The target was an acyl-CoA thioesterase domain-containing protein from Henriciella sp., or possibly one domain of it.

Target sequence: MTKDAGLTDSLPDLQIKAPGDAVAKLPEGADESVLSALIIRAMQAHADSLAEARQARTVSVSLDMTGKPFAGGEVSLRSKVDRQTRTIIFMGGELCVQGDVIQKATAIFRLTEAG

Starting antibody Fv: VH: EVQLVESGGGLIQPGGSLRLSCAASGLSVGTNGMSWVRQAPGKGLEWVSVIFRNGIIDYADSVKGRFTISRDNSKNTLYLQMNSLRAEDTAVYYCARFEDYIDSWGQGTLVTVSS VL: DIQMTQSPSSLSASVGDRVTITCQASQDVLSFLNWYQQKPGKAPKLLIYDADKLYTGVPSRFSGSGSGTDFTFTISSLQPEDIATYYCQQSVSLPLTFGQGTRLEIK

This is the structural model for those sequences.
Amino acid sequence: MTKDAGLTDSLPDLQIKAPGDAVAKLPEGADESVLSALIIRAMQAHADSLAEARQARTVSVSLDMTGKPFAGGEVSLRSKVDRQTRTIIFMGGELCVQGDVIQKATAIFRLTEAG
Amino acid sequence: EVQLVESGGGLIQPGGSLRLSCAASGLSVGTNGMSWVRQAPGKGLEWVSVIFRNGIIDYADSVKGRFTISRDNSKNTLYLQMNSLRAEDTAVYYCARFEDYIDSWGQGTLVTVSS
Amino acid sequence: DIQMTQSPSSLSASVGDRVTITCQASQDVLSFLNWYQQKPGKAPKLLIYDADKLYTGVPSRFSGSGSGTDFTFTISSLQPEDIATYYCQQSVSLPLTFGQGTRLEIK
């Protein structure tokens, strides 16, 4: 049996407030892998909002932890388009807990035709 | 067919100013990423400035604070305002469409900065 | 800034030869690497984008490969009209940067 199957199979729900602005509730005992999943999903949602009839496919994601401690509670996820070409979105993101930036990310998405 | 035609080059003294123009046809400067690339006599290509599809602007460090990229969508024209010109700014200046790569180039306009 | 270093700076080759030019980035550029051809007195032209994709209308004798920091541009059988200077350019990081160029001549 796996000890964490129920917890790791189900990530916290993201509440999308606007493109590039999301929140989630971080459970007690969540580790860095939960943070990484949240910011990746938030950036994907932001990229999806820009894709219109196309699909935003991840090319690259880079994550940096700031080293600040964190605990459970409300998480703020903010992302911003750094630049955008016809088929590529370059995006930056930040995950904050109680006003502290805990994780920074960059992502590159390619917009592909849905077919 | 895409055509980019630069104008506004010439001889200017150090400290002077010039505005380069790039008249576009076959594309819209308002919805395409656009760039200026320069080439000093006998030298390689150097990126100068870009305005991305989403309106984000950036400059090479050597021109930052002195040059300004802009566009006038009603005239379908890209501009480069060059202030505080130096001898090392002497080059052929190319207008270019930059999306994922540069696929359209103008023929260039020569700027000579000399006493 | 990401520096792009091309090798060699110049070369001469005979018609029909295989020509190889390399480009090294000072940092990882993934596959965001383009190759341009500039003939004397002309503006550059795009040949290869995304490291290995041939641009529309470009002859199939041109090819590219590589990822990360090390890239190769190849002309499989050199033709007289291939006299030019070739530039690599990364498009992942600002500022956008070009290699210093490789001048190719026919013997």

The site comprised a polar strand and loop around R83, Q84, T85, R86 and T87, and a hydrophobic patch of V59, I88 and I108 flanked by R110. Numbering is sequential along each chain, and residues without a heavy-chain or light-chain label belong to the target. Every structure and effect on binding here is a computed estimate, presumably sensible but never measured.

## Variant 1

Heavy-chain F98D and light-chain S91G were made in the starting design. The phenylalanine had no consistent target contact, and the serine grazed R83 and F90. Computed binding went up, and this variant became the parent. Neither position gained contacts, but heavy-chain D100 added a hydrogen bond to the T87 backbone, perhaps because smaller side chains let the loops settle.

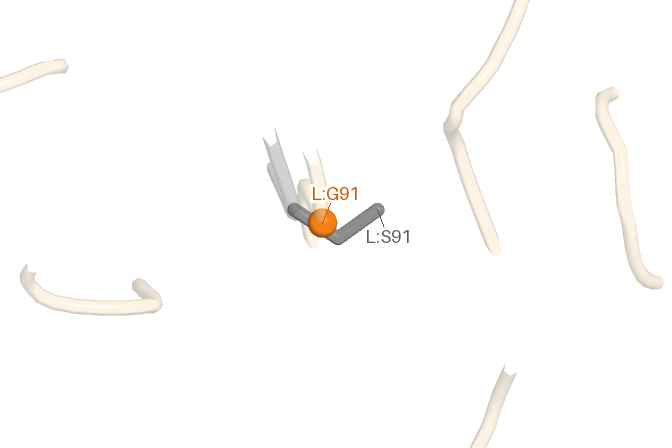
Light-chain S91G, with no target residue near enough to draw; close-ups show old side chains in gray, new ones in orange and target residues in blue. These views use one predicted model apiece and draw its polar contacts as dashes; the text goes by what most predictions agree on, which may be fewer bonds.

## Variant 2

Heavy-chain Y101S replaced a tyrosine that brushed R86, while light-chain F32H/L94I changed the phenylalanine on V59, I88 and I108 and the leucine on R83. The set was predicted to be very damaging. No reliable pose emerged, though histidine may be too polar for the hydrophobic patch.

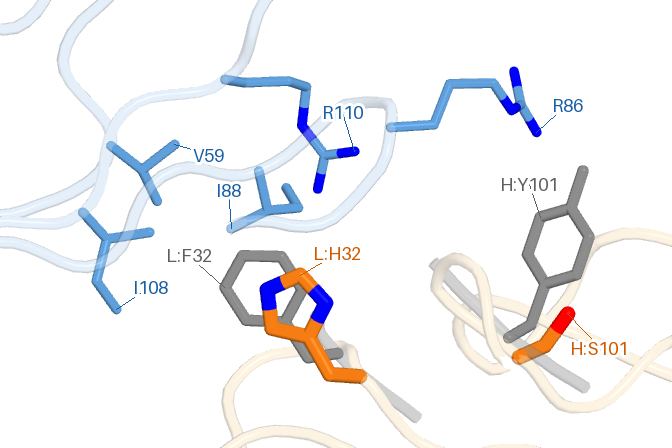
Light-chain F32H and heavy-chain Y101S with target V59, R86, I88 and I108.

## Variant 3

Light-chain F32Y/L94M altered the same contacts with the patch and R83. Computed binding fell sharply. The binder could not be placed with confidence, suggesting that at least one position is sensitive even to conservative changes.

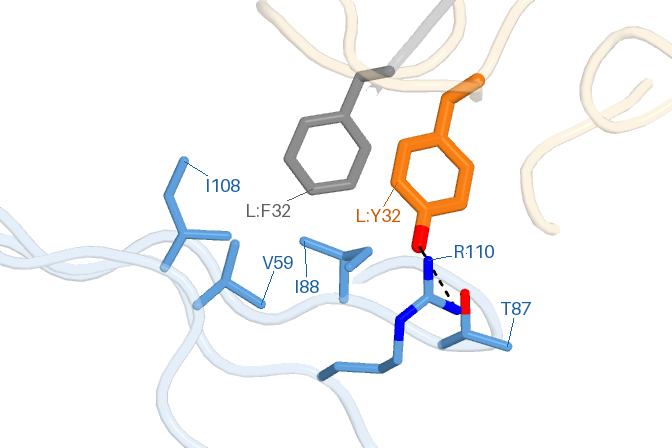
Light-chain F32Y with target V59, I88 and I108.

## Variant 4

Heavy-chain F52D/D100G removed a ring lying against R83 and T85, and an aspartate that hydrogen-bonded to T85 and T87 and formed a salt bridge with R86. The pair was predicted to be very harmful. The new aspartate bonded to the Q84 backbone, which heavy-chain R53 and N54 released, while glycine only skimmed R83 and T85. Losing the polar network on the target loop was a plausible cause.

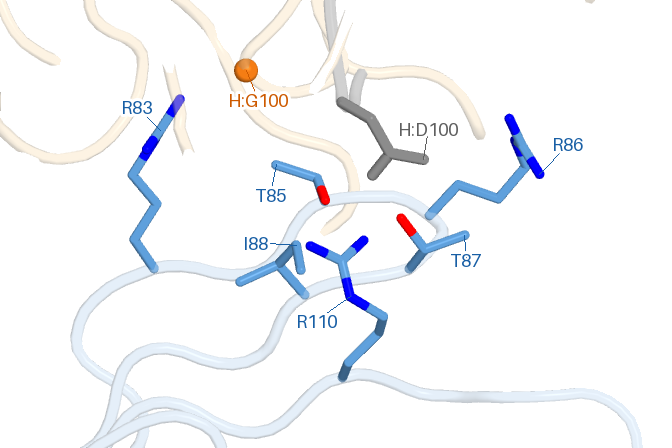
Heavy-chain D100G with target T85, R86 and T87.

## Variant 5

Heavy-chain N54R came with light-chain L94E. Both original residues rested on R83, and the asparagine also bonded to the Q84 backbone. Computed binding dropped steeply, leaving no trustworthy pose. An arginine near R83 might have been repelled, or glutamate might have been a poor substitute for leucine's nonpolar surface.

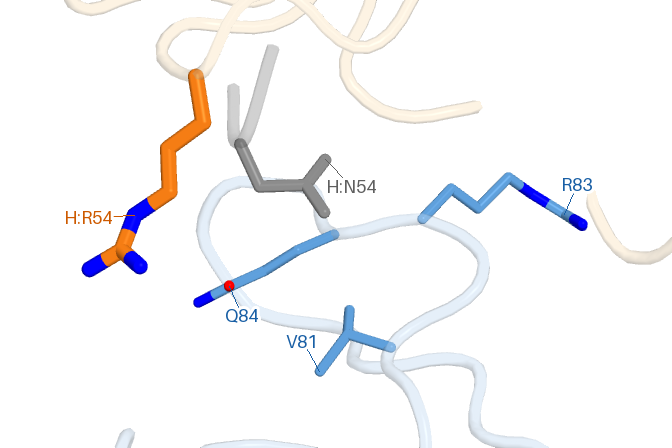
Heavy-chain N54R, laid onto the parent's pose, with target V81, R83 and Q84.

## Variant 6

Heavy-chain F52Q removed the ring on R83 and T85, and light-chain V92D replaced a valine whose backbone bonded to R83. Together they were predicted to be severely damaging. Both traded hydrophobic surface for polar groups, but the pose was too uncertain to reveal a cause.

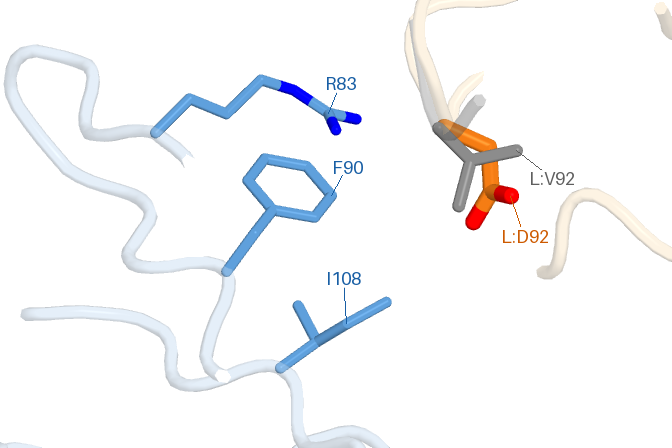
Light-chain V92D, laid onto the parent's pose, with target R83, F90 and I108.

## Variant 7

Heavy-chain F52D again replaced the ring on R83 and T85, now with light-chain L30I, where leucine lightly touched V59, S60 and I108. The combination was predicted to be advantageous and became the parent. Isoleucine settled against V59, and aspartate bonded to the Q84 backbone. Heavy-chain R53 and N54 exchanged their bonds to that backbone for other Q84 contacts, and heavy-chain D98 formed a salt bridge with R83. Added negative charge may have suited this basic site, and the result cast suspicion on heavy-chain D100G in variant 4.

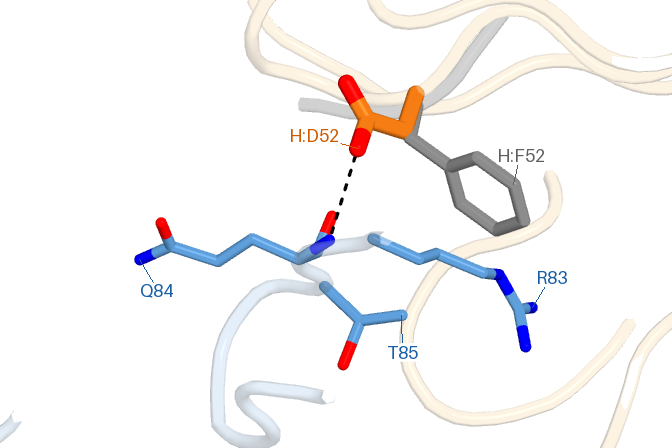
Heavy-chain F52D with target R83, Q84 and T85.

## Variant 8

Heavy-chain T31S changed a residue without lasting contacts, and light-chain V92I one that grazed F90 and I108. They were predicted to be tolerated, without benefit, and were not kept. Isoleucine reached I108 and the light-chain G91 backbone bonded to R83, possibly offsetting the loss of the heavy-chain D98 salt bridge.

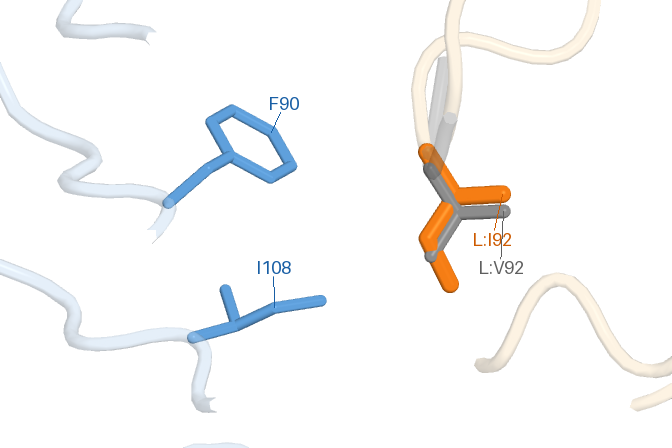
Light-chain V92I with target F90 and I108.

## Variant 9

Heavy-chain R53D/D100Y replaced the arginine lying along Q84, T85 and R86 and the aspartate holding T85, R86 and T87. Computed binding went far down. The new aspartate bonded to the Q84 and R86 backbones, tyrosine lay against T85, I88 and F90, and heavy-chain E99 paired with R86. These gains apparently could not replace the original loop network and the lost bonds to R83 and Q84.

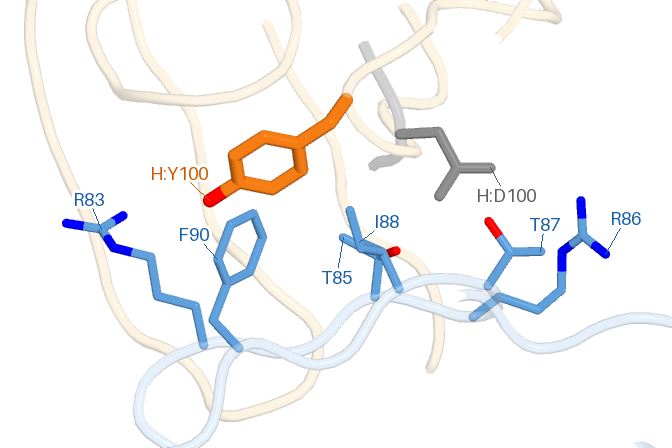
Heavy-chain D100Y with target T85, R86, T87, I88 and F90.

## Variant 10

Heavy-chain I56T altered a contact with V81 and D82, while light-chain I30P/L96F changed the isoleucine on V59 and a leucine that hardly reached R83. The prediction was that these were very harmful. Phenylalanine met R83, but threonine and proline lost the packing on V81 and V59, which may have mattered more.

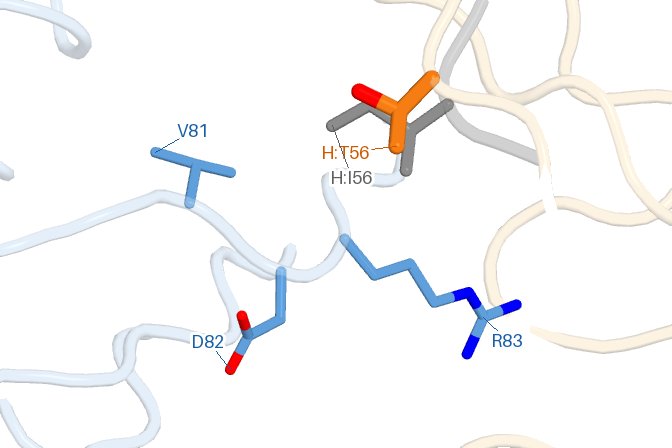
Heavy-chain I56T with target V81, D82 and R83.

## Variant 11

Light-chain A51G/V92I changed a noncontacting alanine and the valine near F90 and I108. Computed binding held about level, so the parent stayed. The contacts shifted as in variant 8, again suggesting an even trade.

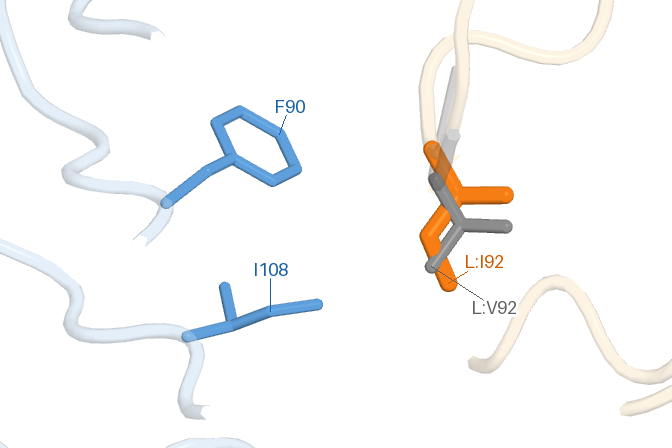
Light-chain V92I beside target F90 and I108.

## Variant 12

Heavy-chain T31S and light-chain V29S involved residues with no stable target contact. The pair was predicted to be harmless but brought no gain and was not retained. Neither serine engaged the target.

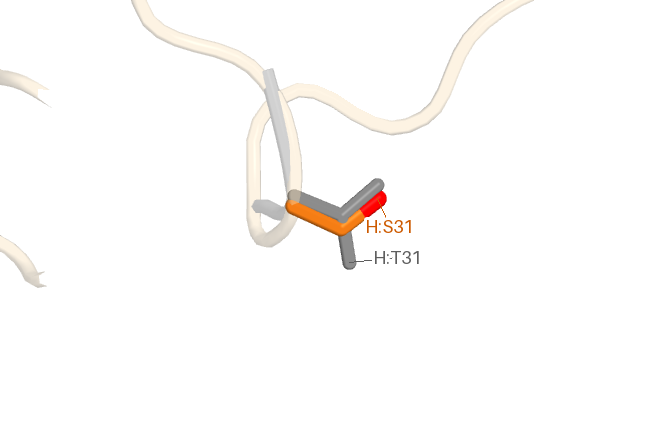
Heavy-chain T31S, with no target residue near enough to draw.

## Variant 13

Heavy-chain N54Y replaced a hydrogen-bond partner of Q84, and light-chain D50E lengthened the acid paired with R110. A large loss of computed binding followed. The binder took a different pose, with tyrosine contacting target E52 and R54, and glutamate bridging target R57 and R110. The larger side chains may not have fitted the original arrangement.

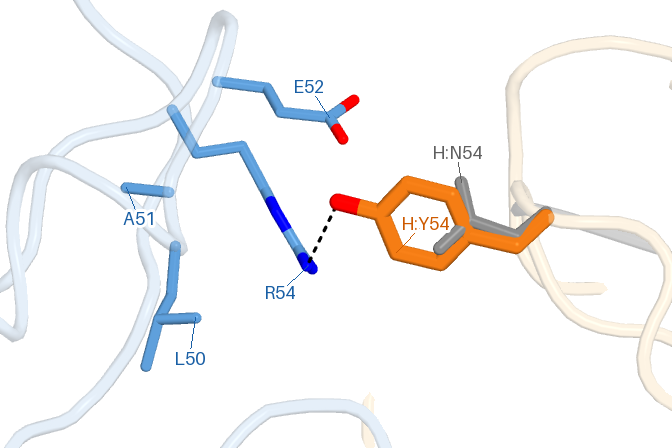
Heavy-chain N54Y, with the parent laid onto the new pose, beside target L50, A51, E52 and R54.

## Variant 14

Heavy-chain I102F and light-chain S31D/P95T all changed residues lacking steady contacts. They were predicted to be helpful, and the variant became the parent. Only the aspartate touched the target, joining light-chain D50 in pairing with R110. Heavy-chain V50 and D52 closed against R83, whose salt bridge passed from heavy-chain D98 to heavy-chain D58. Better charge complementarity was a likely contributor, although no mutation was tested alone.

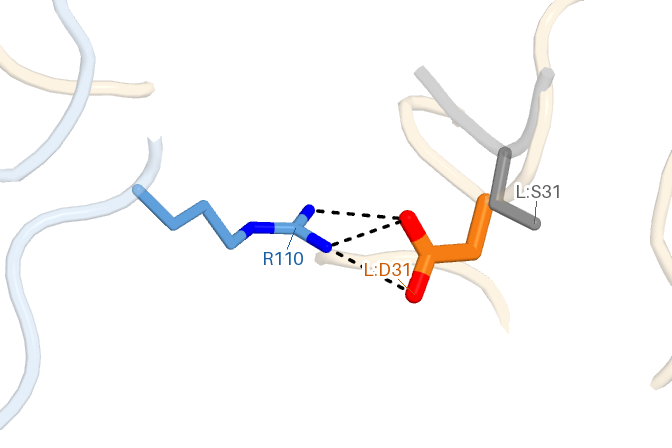
Light-chain S31D with target R110.

## Variant 15

Heavy-chain D52Y replaced the aspartate touching R83 and the Q84 backbone. Light-chain G91S/T95P restored starting residues in place of a glycine brushing F90 and a noncontacting threonine. This was predicted to be highly damaging. Tyrosine covered R83, Q84 and T85, and the serine backbone bonded to R83, but heavy-chain V50 and I56 lost their hold on R83 and V81, respectively. A bulky neutral ring may have suited the site less well, though the reversions could also have contributed.

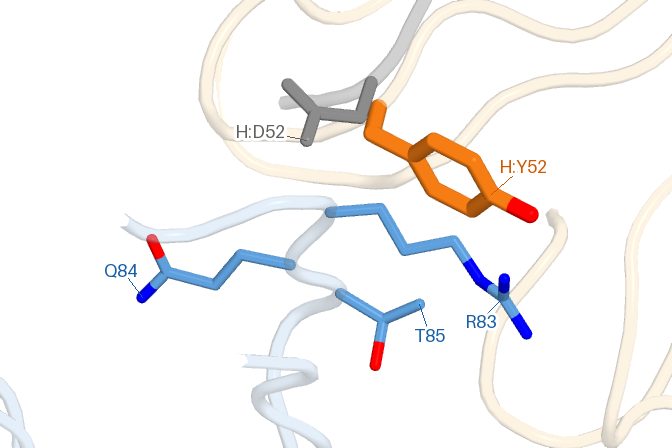
Heavy-chain D52Y with target R83, Q84 and T85.

## Variant 16

Heavy-chain D52N neutralized that same aspartate, alongside light-chain V92I near F90 and I108. Computed binding went down greatly. Isoleucine reached I108 and asparagine stayed on R83, but the Q84 backbone bond vanished, as did contacts from heavy-chain V50, N54 and D58. Since the light-chain mutation had appeared tolerated in an earlier parent, the missing carboxylate was the likelier cause.

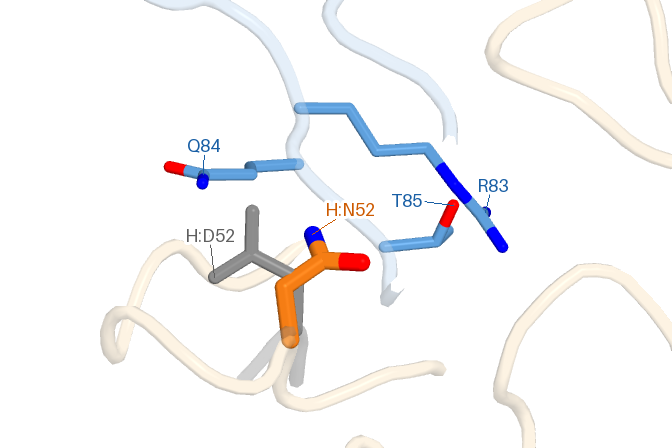
Heavy-chain D52N with target R83, Q84 and T85.

## The final design and what the target favors

Variant 14 was the best design, with predicted binding far better than the start. It carried heavy-chain F52D/F98D/I102F and light-chain L30I/S31D/S91G/P95T.

Final sequence: VH: EVQLVESGGGLIQPGGSLRLSCAASGLSVGTNGMSWVRQAPGKGLEWVSVIDRNGIIDYADSVKGRFTISRDNSKNTLYLQMNSLRAEDTAVYYCARDEDYFDSWGQGTLVTVSS VL: DIQMTQSPSSLSASVGDRVTITCQASQDVIDFLNWYQQKPGKAPKLLIYDADKLYTGVPSRFSGSGSGTDFTFTISSLQPEDIATYYCQQGVSLTLTFGQGTRLEIK

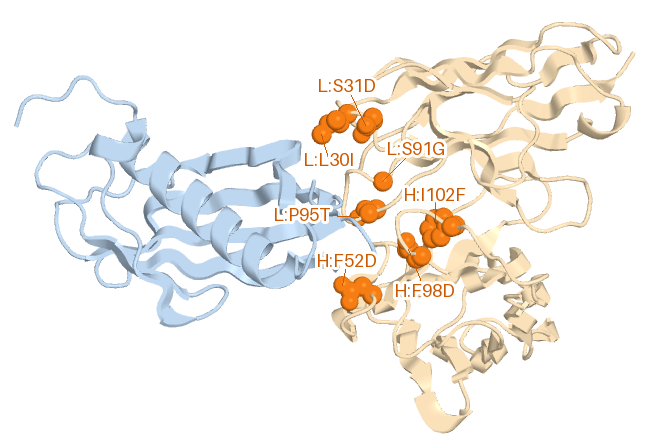
The final complex, with the target in pale blue, the binder in pale orange and side chains that differ from the start as orange spheres.

The predictions favor short acidic side chains facing the target's arginines: heavy-chain D100 at R86 and its flanking threonines, heavy-chain D52 and D58 around R83, and light-chain D31 and D50 at R110. They also favor a small hydrogen-bonding residue, heavy-chain N54, at Q84. Hydrophobic support comes from light-chain I30 on V59, light-chain F32 across V59, I88 and I108, light-chain L94 on R83 and F90, and heavy-chain I56 on V81.

They disfavor replacing heavy-chain D52 or D100, enlarging heavy-chain N54, or reshaping those hydrophobic contacts. Acid did not suit every setting, since variants placing it at light-chain 92 or 94 fared poorly. Because mutations always came in groups, each positional preference remains an inference.